The site on this DUF2288 domain-containing protein from Pseudomonadota posed a problem of mixed chemistry. A tryptophan and several aliphatic side chains lay among charged residues and loop backbone, so a binder had to cover nonpolar surface while leaving the polar groups either solvated or paired. The binder was a nanobody, and everything said here about its structure and binding comes from computed predictions rather than measurement.

The target sequence was: MTEPIELMRAKLNTETAKTDWAELRPFFAKGQLIKVDNRLDLVDVAAHIAADDTESVREWMMSGQLVKLDDKTALDWEERKPAIWTVVLAPWILVQERGH

The starting nanobody was: QVQLQESGGGLVQPGGSLRLSCAASGSTFNFGAAGWYRQAPGKQRELVAAILLESFTSYADSVKGRFTISRDNAKNTVYLQMNSLKPEDTAVYYCTAESLRRGKRYWGQGTQVTVSS

Computed backbone of the complex, before any changes:
């Protein structure tokens, strides 16, 4: 049975955190960071993953809106050290630099 | 009820290969997230490999490049291909499957992998 997306979204919204790149760097090396495109709502994406909505998630992956964090972005974040919004779906961490 | 059953463990020489399988039964839940953990005697259980959906994977540094996690949704099965095995890979390997929406993690009973001359 699938939990209502709205209830999951509300729970995940309270668990969203602002995190510095330095804290994320070790997880990048392990391939555990998943970048969420700025056109998507981070909490909404996390809720759909948590609800096993494989169709929506697959579509986002195929369109490049949900991808493993690449080296270019990692280098950019290392240099700029921006605040990064995160949602943890252990061992995975969804990451998004809002407004960028 | 979800039950996870590992298979494919055994004794193998250094440099050898094994393929572990983890089959889920007794349930209709979809495996959105699955993984393999291992525990050697006297050590803490550690994550070896994880898979999210069909493509996102993560590996412990000690196995990267040697182990490959995969899944077959038609068979409701998760695999761990282990190549270039070393004595330090000796452990009981446990598969897990997780319903992320419910925060519920299921564990198999474990399969022994022994890498020894």
């Amino acid at each position: 049975m699938t939990e209502p997306i709205e209830l999951m979204r509300a729970k995940l919204n309270t668990e969203t955190a602002k995190t510095d790149w330095a804290e994320l760097r070790p997880f990048f090396a392990k391939g555990q960071l998943i970048k969420v495109d700025n056109r998507l709502d981070l909490v909404d994406v996390a809720a759909h993953i948590a609800a096993d909505d494989t169709e929506s998630v697959r579509e986002w992956m195929m369109s490049g809106q949900l991808v493993k964090l690449d080296d270019k972005t990692a280098l950019d974040w290392e240099e700029r050290k921006p605040a990064i919004w995160t949602v943890v779906l252990a061992p995975w961490i969804l990451v998004q630099e809002r407004g960028h | 009820q979800v039950q996870l059953q590992e298979s494919g463990g055994g004794l193998v020489q250094p440099g050898g290969s094994l393929r572990l399988s983890c089959a889920a039964s007794g349930s209709t839940f979809n495996f959105g997230a699955a993984g393999w953990y291992r525990q050697a005697p006297g050590k803490q259980r550690e994550l070896v490999a994880a898979i999210l959906l069909e493509s996102f994977t993560s590996y412990a540094d000690s196995v990267k490049g040697r182990f490959t996690i995969s899944r077959d949704n038609a068979k409701n099965t998760v695999y761990l291909q282990m190549n270039s095995l070393k004595p330090e890979d000796t452990a009981v390997y446990y598969c897990t499957a997780e319903s992320l929406r419910r925060g519920k993690r299921y564990w198999g009973q474990g399969t022994q992998v022994t890498v020894s001359s």

Residues are numbered sequentially along each chain, not by an antibody scheme. In the starting model, CDR2 supplied most of the interface, with its Ala50, Leu52, Phe56 and Ser58 gathered around the target's Trp92. Each trial mutated the current lead, meaning the best design up to that point.

Trial 1 made Y59R in CDR2 and was inferior by the score to the starting design. Tyr59 had only grazed the target's Lys30, yet the arginine variant could not be placed reliably on the target. So marginal a contact did not explain the loss.

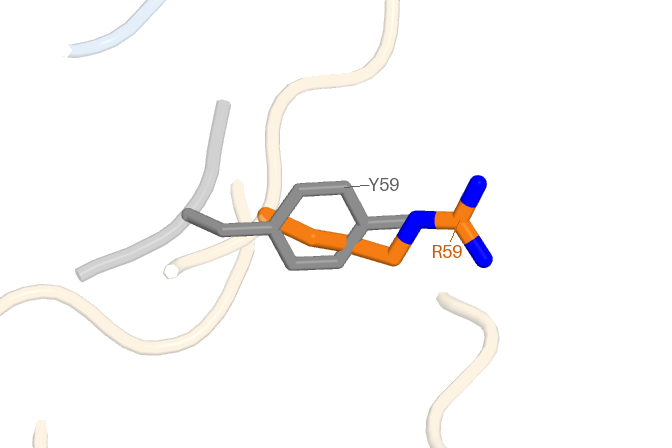
Y59R is shown with the old side chain in gray and the new in orange; target residues, blue in these close-ups, are too distant to appear here. These views use one predicted model apiece and draw its polar contacts as dashes; only those that persist from model to model count as bonds in the text.

Trial 2, R105W in CDR3, also scored as inferior. Arg105 had brushed the target's Ala90, and with tryptophan the binding mode became uncertain. A rigid indole may have been harder to accommodate than a flexible, charged chain.

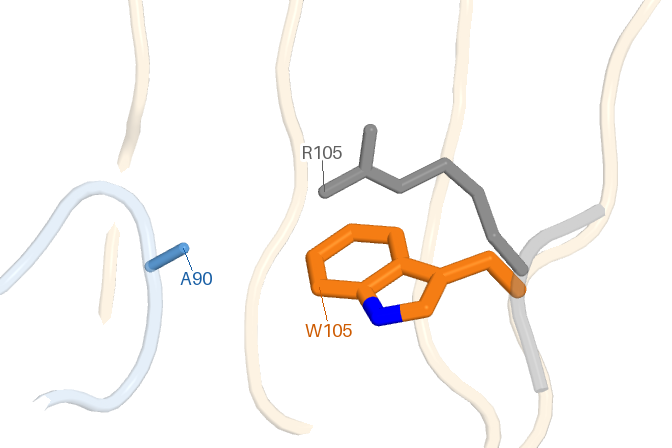
R105W is shown near target Ala90, with the variant laid onto the earlier design's pose.

Trial 3 paired N30Q with F56L and proved inferior by the score. Asn30 in CDR1 had no stable partner, whereas Phe56 had rested against the target's Ile34, Met61, Leu66, Val67, Lys68 and Trp92. No dependable complex emerged. Leucine probably filled that largely hydrophobic patch less well than the ring, although the two mutations were not separated.

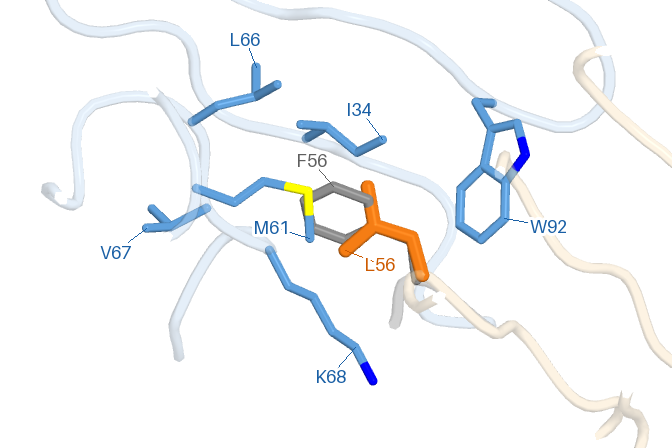
F56L is shown among target Ile34, Met61, Leu66, Val67, Lys68 and Trp92.

In trial 4, L52S gave an inferior score. Leu52 had packed against the target's Trp92, and the serine variant found no well-defined position. A short, polar side chain would leave part of the indole uncovered, which plausibly accounted for the result.

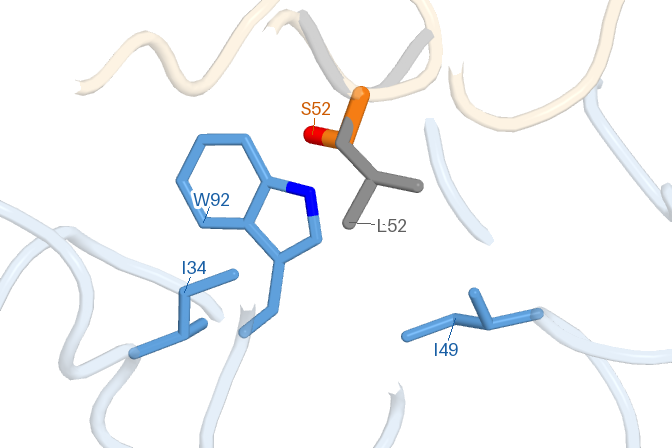
L52S is overlaid on the earlier design's pose beside target Ile34, Ile49 and Trp92.

Trial 5 combined I51H, F56I and R101Y, and the score judged it inferior. Ile51 had lightly touched the target's Trp92, and Arg101 had skimmed its Met8 and the stretch from Ala50 to Asp52. The variant could not be confidently placed. Loss of the well-packed Phe56 ring was again the likeliest cause, though any of the mutations could have contributed.

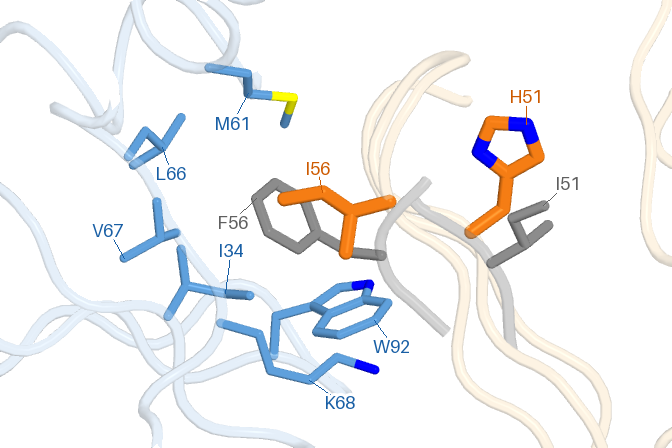
F56I and I51H are shown with target Ile34, Met61, Leu66, Val67, Lys68 and Trp92.

Trial 6 introduced T57D and R102F and came out about level by the score, so the starting design remained the current lead. Thr57 had made a backbone hydrogen bond to the target's Lys68, while Asp57 only brushed that residue, Gly31 and Trp92. Neither side chain at binder position 102 engaged the target steadily. The hydrogen bond thus appeared dispensable, at least in this pairing.

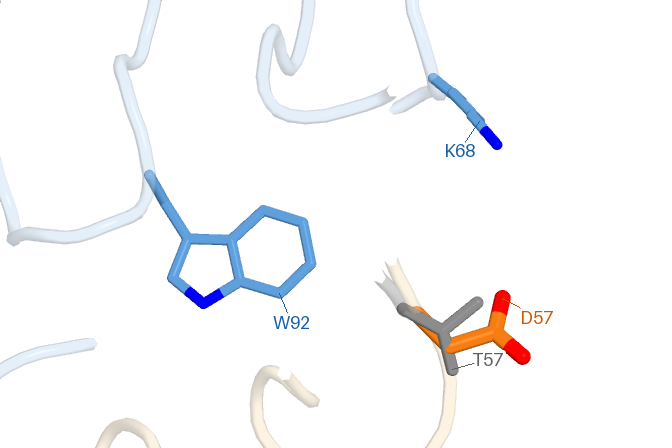
T57D is shown beside target Lys68 and Trp92.

Trial 7, L53F in CDR2, was superior by the score. Leu53 had leaned on the target's Val57, and phenylalanine kept that contact while reaching its Ile49, Asp52 and Thr54. The broader, flat side chain seemed to cover more of this largely helical surface, enough to outweigh the loss of packing between binder Phe56 and target Lys68. L53F was carried forward.

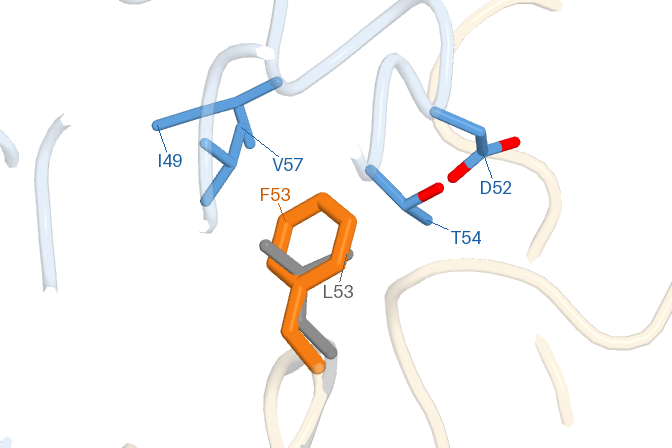
L53F is shown against target Ile49, Asp52, Thr54 and Val57.

With F56R, trial 8 was far inferior to the current lead by the score. Phe56 had been seated among the target's Ile34, Met61, Leu66, Val67 and Trp92, and arginine left no credible arrangement of the complex. This single mutation showed that the position mattered in its own right, presumably because these nonpolar neighbors could not repay the cost of stripping water from a guanidinium group.

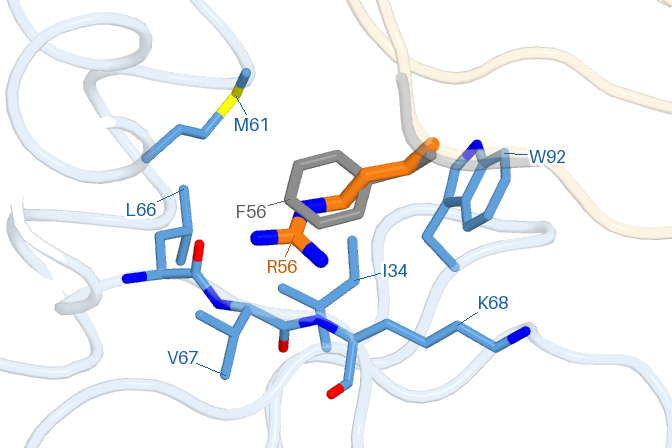
F56R is laid onto the earlier design's pose among target Ile34, Met61, Leu66, Val67, Lys68 and Trp92.

Trial 9 brought together A50E, I51F and R101F and likewise scored as far inferior. The binder's Ala50 had lain against target Trp92, Ile51 had grazed the same ring, and Arg101 had shared a main-chain hydrogen bond with the target's Ala50. The new complex was too uncertain to interpret. Forcing a carboxylate against the indole was a plausible fault, but it was not tested alone.

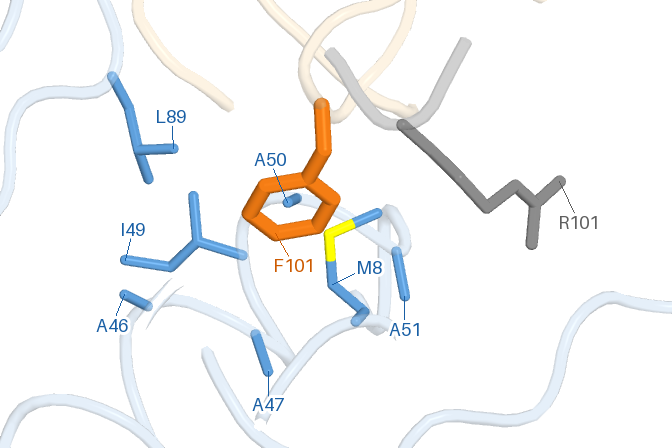
R101F is overlaid on the earlier design's pose near target residues including Met8, Ile49, Ala50 and Leu89.

Trial 10 made A50N and I51V, and its score too was far inferior. Both original residues had bordered the target's Trp92, and again no reliable placement was found. Since isoleucine to valine is conservative, this and the preceding trial suggested that binder position 50 had little room for a larger, polar group, though both had also altered Ile51.

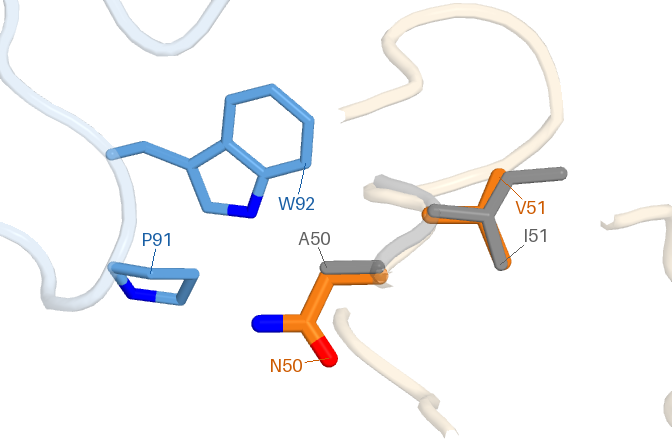
A50N and I51V are shown beside target Pro91 and Trp92.

In trial 11, F31L together with Y59R was superior by the score, and both entered the current lead. In CDR1, Phe31 had skimmed the target's Asp52 and Thr54, and Leu31 skimmed only Asp52. Arg59 grazed target Lys30 just as tyrosine had, while framework Lys64 lost its hydrogen bond to the backbone of target Ala29. These contacts offered no reason for the gain. Y59R alone had been inferior, which hinted at F31L, but that comparison involved a different background.

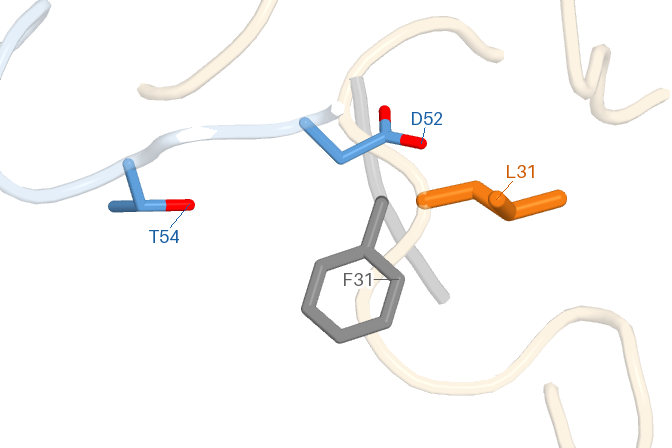
F31L is shown near target Asp52 and Thr54.

Trial 12 shortened a CDR2 side chain through E54D and was inferior by the score. Both glutamate and aspartate formed a salt bridge with the target's Arg58, so the contacts alone did not account for the difference. Glutamate's extra methylene may have let the charges meet with less strain.

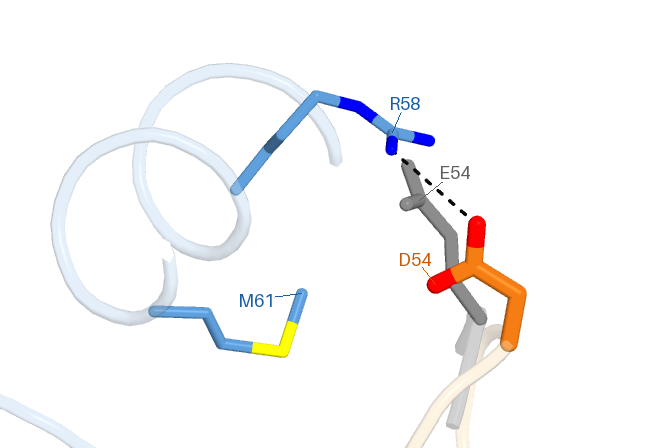
E54D is shown with target Arg58 and Met61.

Trial 13, comprising I51N, L52F and S55K, returned an inferior score. Asn51 made a backbone hydrogen bond to target Trp92, which isoleucine had merely brushed. Phe52 added the target's Val57 and Met61 to leucine's contacts with Ile49 and Trp92, and Lys55 lay on Met61 as serine had.

The nanobody also shifted. Its Asn30 gained contacts with target Ile49 and Ala50, and its own Ala50 met target Pro91. In exchange, Phe56 left target Leu66, Ser58 lost its hydrogen bond to target Gln32, and Leu100 came off target Ala50. The new contacts apparently did not make up for disturbing the old ones.

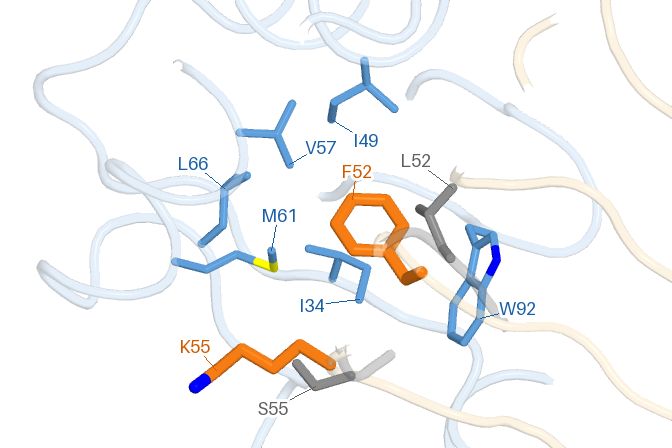
L52F and S55K are shown with target Ile34, Ile49, Val57, Met61, Leu66 and Trp92.

Trial 14 applied L31V, L52M and F53Y and was far inferior by the score. Val31 packed against the target's Asp52 and Thr54, more closely than leucine had, but Met52 kept target Trp92 while losing Ile49. Tyr53 retained the target's Thr54 and Val57 and traded Ile49 and Asp52 for Met61. A backbone hydrogen bond from binder Gly32 to target Asp52 also disappeared. Uncovering the hydrophobic Ile49 may have been costly, though no single mutation could be blamed.

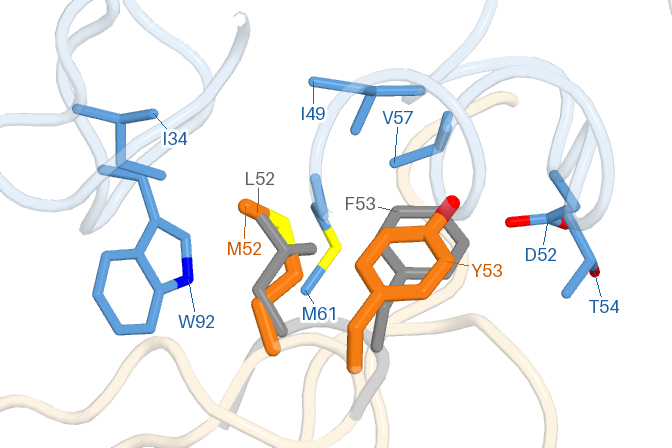
F53Y and L52M are shown among target residues including Ile49, Asp52, Thr54, Val57, Met61 and Trp92.

Trial 15 joined S55H to L100Y, and the score rated it superior. His55 rested on target Met61, as Ser55 had. In CDR3, Tyr100 preserved leucine's packing against the target's Ala50 and Leu89 and added hydrogen bonds to the backbone of Leu89 and Ala90. Nearby, binder Asn30 settled against target Asp52, while Gly32 lost its bond to that residue. Tyrosine seemed well suited to a spot where nonpolar side chains adjoined accessible backbone, but its effect was not isolated from that of His55. Both mutations were kept.

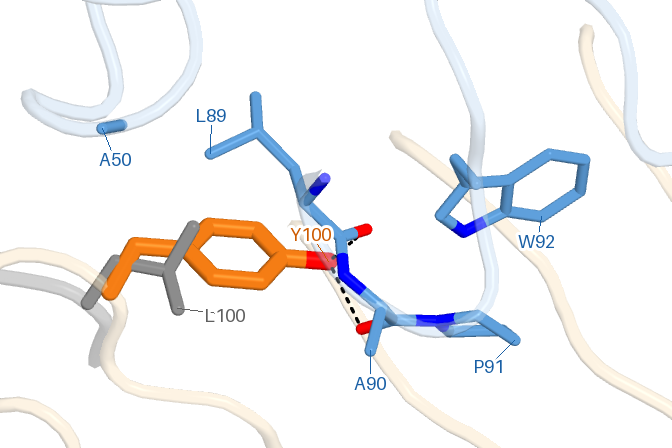
L100Y is shown with target Ala50, Leu89, Ala90, Pro91 and Trp92.

Trial 16 made N30R, A34M and the reversion R59Y, which together were superior by the score and were retained. Arg30 only grazed the target's Asp52, where asparagine had packed. Binder position 34 had no steady target contact before or after, and Tyr59 brushed target Lys30 as arginine had. However, hydrogen bonds returned between the Gly32 backbone and target Asp52, and between Lys64 and the backbone of target Ala29. The benefit may therefore have been indirect, arising from how the loops sat, and could not be assigned to one mutation.

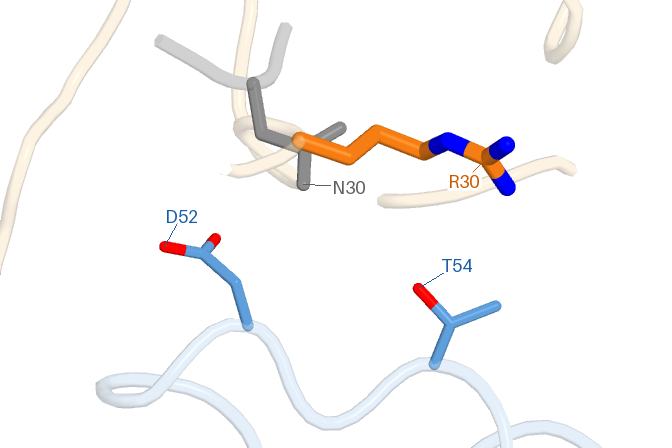
N30R is shown near target Asp52 and Thr54.

That design was the best overall, far superior to the start by the score and with a confidently predicted interface. It carried N30R, F31L, A34M, L53F, S55H and L100Y.

Its sequence was: QVQLQESGGGLVQPGGSLRLSCAASGSTFRLGAMGWYRQAPGKQRELVAAILFEHFTSYADSVKGRFTISRDNAKNTVYLQMNSLKPEDTAVYYCTAESYRRGKRYWGQGTQVTVSS

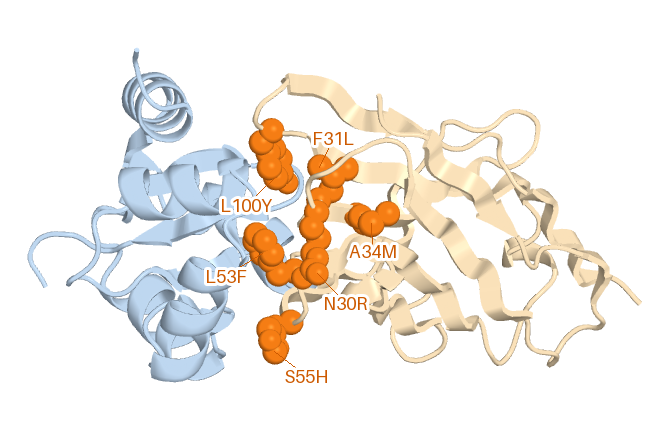
The whole final complex is shown with the target in pale blue, the binder in pale orange and the side chains that differ from the start as orange spheres.

Taken together, the predictions favored a hydrophobic CDR2 core built around the target's Trp92. This meant a small Ala50 and an aliphatic Leu52 against the indole, Phe56 in the adjoining nonpolar patch, and Phe53 spanning the target's Ile49 and Val57. Framework Leu47 on target Pro91 and His55 on target Met61 extended the packing. Around this core, the favored design paired polar groups: Glu54 with target Arg58, Ser58 with target Gln32 and the Lys30 backbone, the Gly32 backbone with target Asp52, and Lys64 with the backbone of target Ala29. At binder position 100, it used a ring able both to pack and to hydrogen-bond.

The predictions disfavored arginine at binder position 56, serine at 52, the shorter acid at 54 and tryptophan at 105. Less certainly, because the mutations came in groups, they also argued against aliphatic replacements for Phe56, larger polar residues at 50, and changes that shifted the nanobody or drew CDR2 away from the target's Ile49.